Mutations in a minibinder against an ABM domain-containing protein

The target was an ABM domain-containing protein from unclassified candidate division NC10.

Target sequence: MTEPLTVIARARAKPGKESALEAALQALLLPTHQEPGCLFYALHRCNDIPGQFVTYERWASREALDAHLASVHVQALLSKLDALLAEPPEIVTYSVVSGGLPEKMRIG

Starting binder sequence: SFDEYEREWDALVEELRKAGASPDFLEAIEELREEIQDLVRRLEREGGLDPEARRYIRRKYEMPLAFLRQVLRNALRDQR

Computed backbone of the complex, before any changes:
Amino acid sequence: MTEPLTVIARARAKPGKESALEAALQALLLPTHQEPGCLFYALHRCNDIPGQFVTYERWASREALDAHLASVHVQALLSKLDALLAEPPEIVTYSVVSGGLPEKMRIG
Amino acid sequence: SFDEYEREWDALVEELRKAGASPDFLEAIEELREEIQDLVRRLEREGGLDPEARRYIRRKYEMPLAFLRQVLRNALRDQR
Repeated sequence: MTEPLTVIARARAKPGKESALEAALQALLLPTHQEPGCLFYALHRCNDIPGQFVTYERWASREALDAHLASVHVQALLSKLDALLAEPPEIVTYSVVSGGLPEKMRIG
Repeated sequence: SFDEYEREWDALVEELRKAGASPDFLEAIEELREEIQDLVRRLEREGGLDPEARRYIRRKYEMPLAFLRQVLRNALRDQR
């Protein structure tokens, strides 16, 4: 049995590409939510840094994340990133640290 | 030259395979490399590679390679 994976991915737009990057990331939302292994996937705009975004993600397993990375909608985004991003994206996995109230630790 | 990027791409694909990346993911990554290779060939035919075209091509390689390095790092961490 594999444990769910938490992923936080950060992207920062080139100057002048902020709206284009947001639109490209937003276009991933519905196709990603339709993937069987997607437990949570939410795009956030940074309030202090124009053109910086994060996705907060939960995947049922490593296999689910791999299927997402191989998807047509992700591959279409990857082909556009060099035109949109000021720097390479940052993608980091996280583990939940226990010890709180369960209802305050659930995503969604 | 772009040979260093190609060698790094080869190495990352092999390491990702060893780390358990799916065949579908690896195929998608090779298709992306082929798109870059096709772009390079077209730009060479259309007038050669001036400095701006070369910078553009470098970015086309560097962004996916940076992405792949992160994917590999995360895959290796999950195996520990």

All structures and binding outcomes here were predicted by computation rather than measured.

The first design changed binder Arg77 to His, and the complex was predicted to be about as tight as the starting one. The arginine, on helix 3, had only grazed target Thr93, and the histidine made no consistent contact. There was apparently little to lose here, and the starting binder remained the current lead.

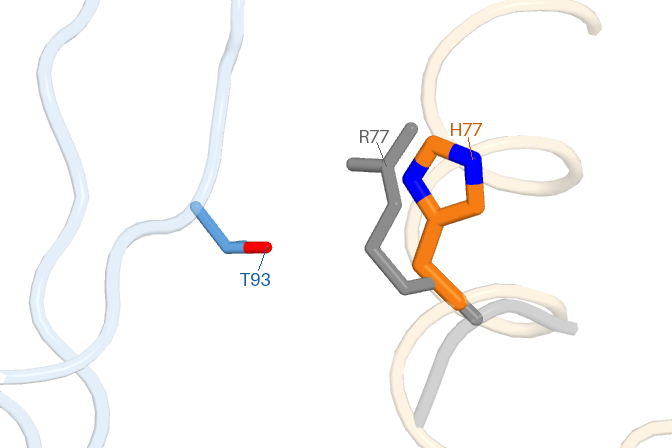
Binder Arg77 to His near target Thr93, with the old side chain in gray, the new one in orange and the target in blue. These views use one predicted model apiece and draw its polar contacts as dashes; the description keeps to bonds found in a majority of the models.

With Asp78 to Arg, also on helix 3, predicted binding came out weaker than for the current lead. The aspartate had formed a salt bridge with target Arg62, and the mutant could not be placed reliably on the target. Reversing the charge probably turned an attraction into a repulsion.

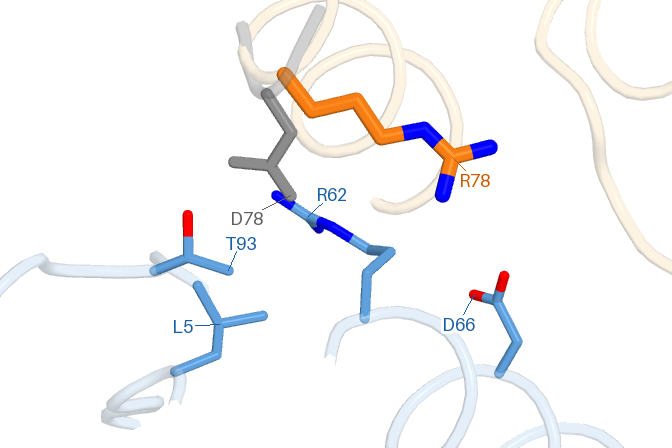
Binder Asp78 to Arg, with target Leu5, Arg62, Asp66 and Thr93.

Introduced together, Ala28 to Gln, Met63 to Tyr and Asn74 to Lys greatly impaired modelled binding. Binder Ala28, on helix 2, had rested against target Gln75. On helix 3, Met63 had nestled among target Leu81, Asp82, Leu85, Glu87 and Pro88, while Asn74 had hydrogen-bonded to the backbone of target Ile91 and touched Thr93. All three replacements were larger, so crowding was plausible, but there was no dependable structure and no way to single one out.

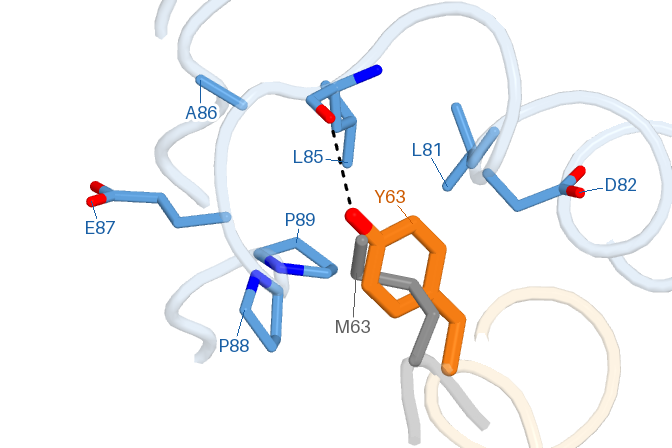
Binder Met63 to Tyr, with target Leu81, Asp82 and the loop from Leu85 to Pro89.

For Lys60 to Asn, Phe67 to Met and Asp78 to Glu, all on helix 3, the computed call was far worse. In the current lead, Lys60 had paired with target Asp82, Asp78 had paired with target Arg62, and Phe67 had covered target Leu69, Leu78 and Ile91. The mutant's position was uncertain. Losing the lysine's charge and the aromatic ring together may have been costly, whereas the glutamate at least preserved an acid.

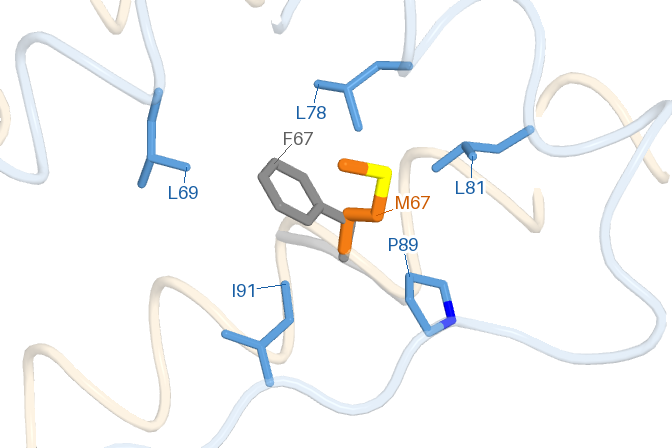
Binder Phe67 to Met, overlaid on the earlier design's pose, with target Leu69, Leu78, Leu81, Pro89 and Ile91.

The bottom line on Asn74 to His was poorer predicted binding, with no well-defined complex. The binder's asparagine had reached the backbone of Ile91 in a target strand and lain against Thr93. A backbone hydrogen bond demands a particular distance and angle, and the bulkier imidazole may not have fitted where the amide did.

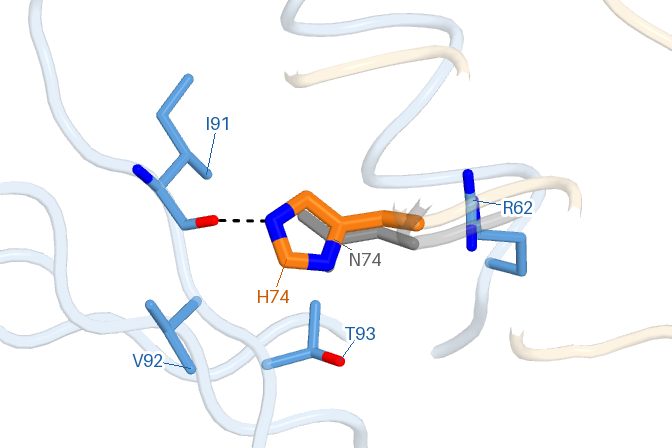
Binder Asn74 to His, with target Arg62, Ile91, Val92 and Thr93.

The effect of Asp24 to Trp, Lys60 to Asp and Arg73 to Phe on predicted binding was strongly negative. Binder Asp24, on helix 2, had only brushed target Ala70, while Arg73 had hydrogen-bonded to the backbone of target Ile91, which a phenyl ring cannot do. The mutation at 60 put an acid where the lysine had bridged to target Asp82. Repulsion there was a reasonable suspect, but the mutations were not separated and the new contacts could not be trusted.

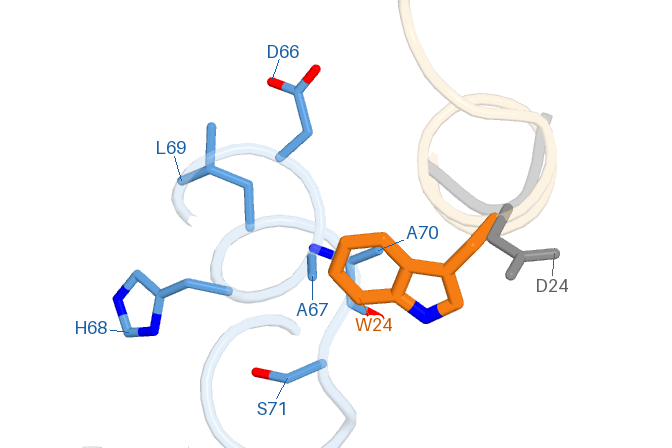
Binder Asp24 to Trp, overlaid on the earlier design's pose, with target residues Asp66 through Ser71.

The complex bearing Asn74 to Thr was predicted to be much like the current lead in strength. The threonine gave up the bond to target Ile91 but stayed against Thr93 and found hydrogen bonds to target Arg62, including one through its own backbone. Unlike histidine, this small polar residue seemed able to trade one partner for another. The mutation was not carried forward.

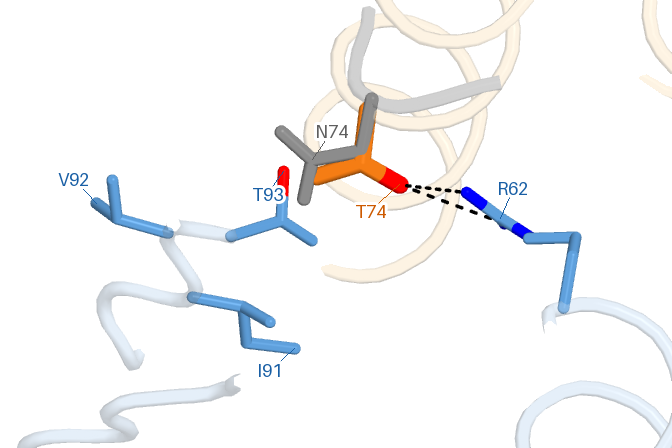
Binder Asn74 to Thr, with target Arg62, Ile91, Val92 and Thr93.

With Met63 to Ser, computed binding came out far weaker, and the binder had no convincing placement. Methionine's long, flexible side chain had lain between target Leu81 and Asp82 on a helix and Leu85, Glu87 and Pro88 in the following loop. Serine was presumably too short and polar to fill that space. Because this mutation stood alone, it pointed to Met63 as an anchor.

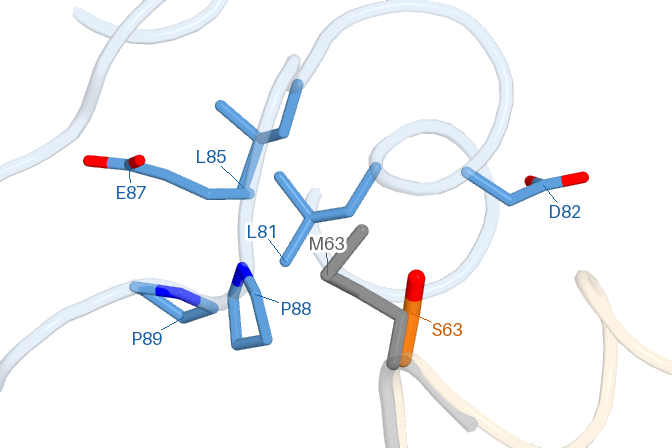
Binder Met63 to Ser, with target Leu81, Asp82, Leu85, Glu87, Pro88 and Pro89.

When introduced into the binder, Ala28 to Asn, Glu35 to Ile and Phe67 to Val left predicted binding about unchanged. Asn28 kept the contact with target Gln75 and added a hydrogen bond to the backbone of target Ala70. Further along helix 2, Glu35 had skimmed target Ser79, and the isoleucine found no lasting partner. Val67 held on to target Leu78 and picked up Pro89, but lost Leu69 and Ile91. The ring was therefore dispensable in this combination, although a gain at 28 could have masked a loss at 67. None of the three was kept.

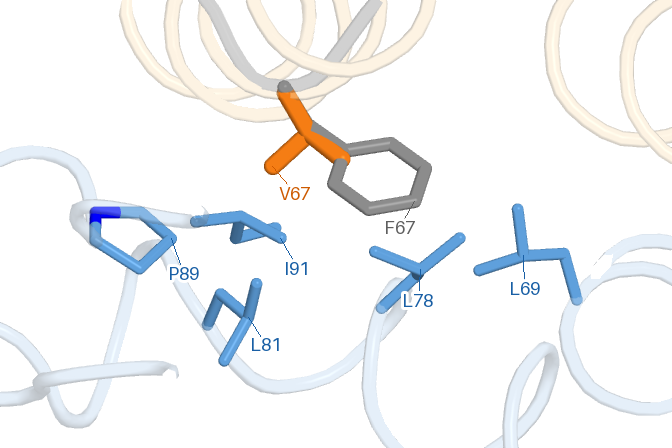
Binder Phe67 to Val, with target Leu69, Leu78, Leu81, Pro89 and Ile91.

For Phe25 to Ala, Glu35 to Arg and Phe67 to Pro, the prediction was far worse binding, without a credible arrangement of the two chains. Binder Phe25, on helix 2, had leaned on target Leu69 and Ala70, so this design removed both rings that met Leu69. It also put a proline, which lacks the backbone NH needed for helical hydrogen bonding, inside helix 3. Lost packing and a distorted helix could both have contributed.

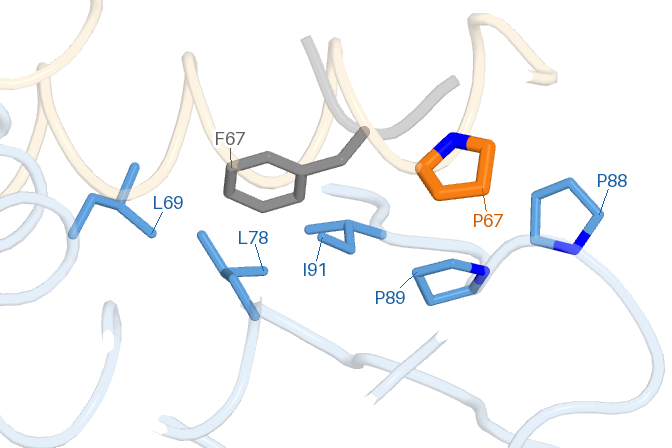
Binder Phe67 to Pro, overlaid on the earlier design's pose, with target Leu69, Leu78, Pro88, Pro89 and Ile91.

The upshot of Pro64 to Gln was greatly improved predicted binding. The proline, within helix 3, had made no sustained contact, whereas the glutamine hydrogen-bonded to the backbone of target Leu78. Binder Leu32 also came to rest against that leucine. Besides supplying a hydrogen bond, the mutation may have let the helix sit more regularly next to Met63. This design became the current lead.

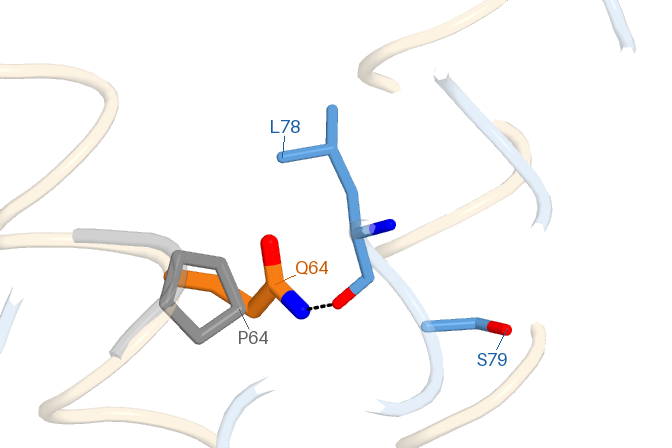
Binder Pro64 to Gln, with target Leu78 and Ser79.

On that background, the effect of Val71 to Ala, Arg73 to His and Asn74 to Phe on modelled binding was negative. Ala71 no longer reached target Leu69, and His73 lost the arginine's bond to the backbone of target Ile91. Phe74 lay against target Ile91 and Thr93 but could not reproduce the asparagine's hydrogen bond. Elsewhere, binder Lys60 gained a bond to the backbone of target Ser79, and Asp78 settled against target Arg62, apparently too little compensation.

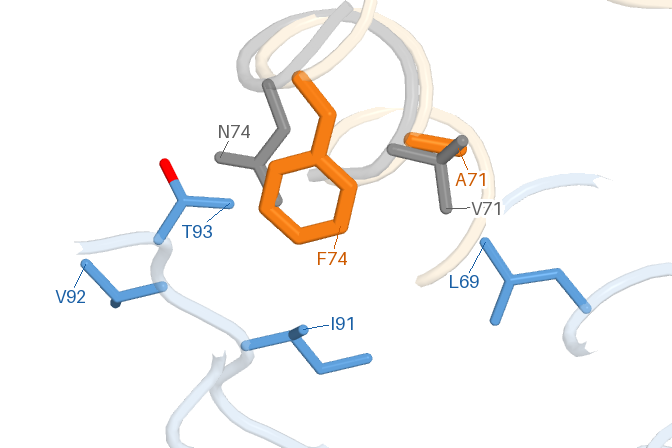
Binder Asn74 to Phe and Val71 to Ala, with target Leu69, Ile91, Val92 and Thr93.

The complex bearing Phe25 to Tyr was predicted to be tighter than with the current lead. Tyrosine preserved the ring's contacts with target Leu69 and Ala70 and extended to Asp66, while the backbone of binder Ser22 gained a hydrogen bond to the same aspartate. A ring with a polar tip probably suited this boundary between nonpolar and charged surface, though no hydrogen bond from the hydroxyl itself was seen. Tyr25 joined Gln64 in the current lead.

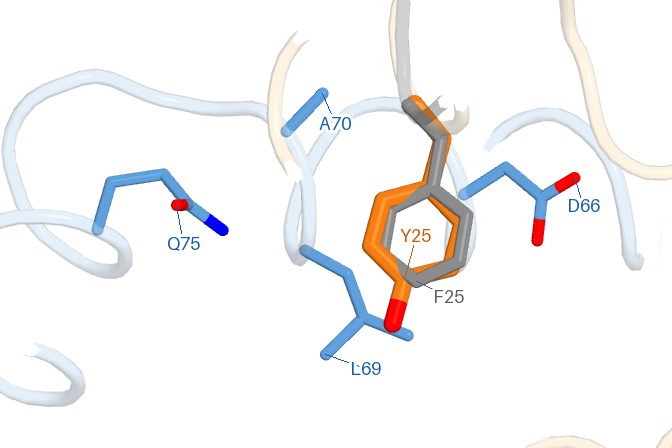
Binder Phe25 to Tyr, with target Asp66, Leu69, Ala70 and Gln75.

With Ser22 to Thr, Ala75 to Ile and Asp78 to Glu, predicted binding came out stronger. Thr22, in a binder loop, retained the backbone bond to target Asp66 and added packing against it and Glu63. On helix 3, Ile75 pressed against target Arg62, which the alanine had scarcely reached. Asp78 had by then been hydrogen-bonding to target Thr93; the longer glutamate kept that bond, formed a salt bridge with target Arg62 and lay against Leu5 and Thr93. Binder Gln70 lost its contact with target Glu90. Extra reach at both ends of the interface likely helped, though no one mutation could be credited, and all three were carried forward.

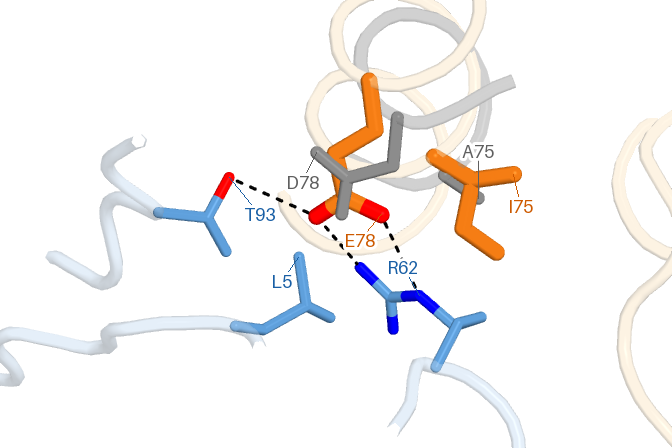
Binder Asp78 to Glu and Ala75 to Ile, with target Leu5, Arg62 and Thr93.

When introduced into this binder, Gln64 to Phe impaired computed binding. The ring made contact with target Leu78 and Ser79, but the hydrogen bond to the Leu78 backbone disappeared, and binder Phe67 came away from target Leu69. This suggested that glutamine had offered more than simply the removal of a proline, and it stayed in the current lead.

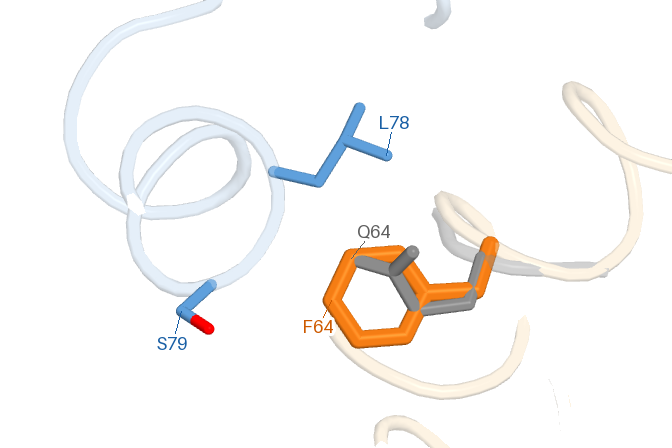
Binder Gln64 to Phe, with target Leu78 and Ser79.

For Met63 to Gln, Ala66 to Leu and Asn74 to Phe, the computed verdict was far worse, and the binding geometry was left unresolved. Glutamine made position 63 polar where methionine had met target Leu81, Asp82, Glu87 and Pro88. Leucine added bulk where Ala66, also on helix 3, already touched target Pro88, and phenylalanine removed the amide that had bonded to target Ile91. Any of these might have hurt.

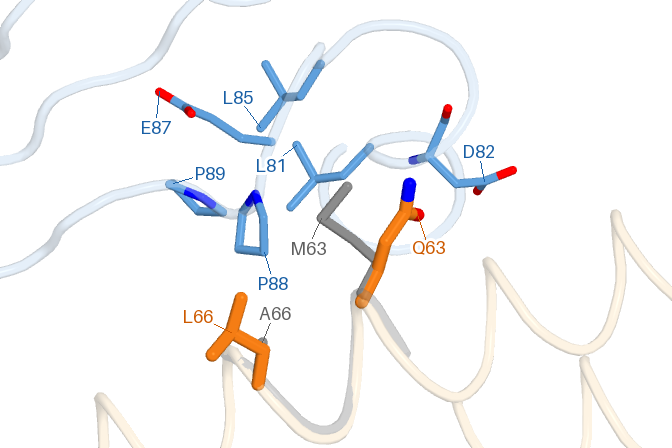
Binder Met63 to Gln and Ala66 to Leu, overlaid on the earlier design's pose, with target Leu81, Asp82, Leu85, Glu87, Pro88 and Pro89.

The best design overall carried Ser22 to Thr, Phe25 to Tyr, Pro64 to Gln, Ala75 to Ile and Asp78 to Glu. Its interface was modelled with confidence, and it was predicted to bind far better than the starting binder.

Final binder sequence: SFDEYEREWDALVEELRKAGATPDYLEAIEELREEIQDLVRRLEREGGLDPEARRYIRRKYEMQLAFLRQVLRNILREQR

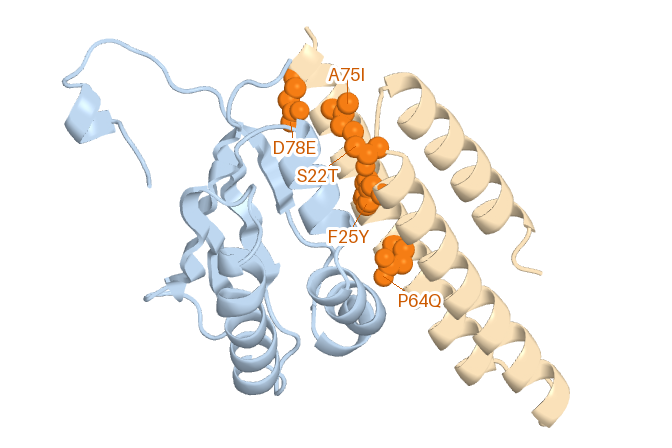
The whole final complex, with the target in pale blue, the binder in pale orange and side chains that differ from the start as orange spheres.

The predictions favored a binder whose helix 3 combined nonpolar packing with hydrogen bonds to the target's backbone. The packing came from a long hydrophobic side chain at 63, with the small Ala66 against target Pro88 and nonpolar residues at 67 and 71 over the patch around target Leu69 and Leu78. The hydrogen bonds came from amides: Gln64 to target Leu78, Gln70 to target Pro89 and Ile91, and Asn74, for which threonine was an acceptable substitute, to target Ile91. Around this core, the preferred design set Tyr25 by target Asp66, Leu32 by target Leu78 and Lys60 opposite target Asp82, with Thr22, Ile75 and an acidic Glu78 favored as a group.

On the evidence of single mutations, the predictions argued against serine at 63, proline or phenylalanine at 64, histidine at 74 and a positive charge at 78 facing target Arg62. Combined mutations suggested, less firmly, avoiding the loss of the positive charge at 60, a proline at 67, and bulky replacements that sacrificed hydrogen bonds to the target's strand.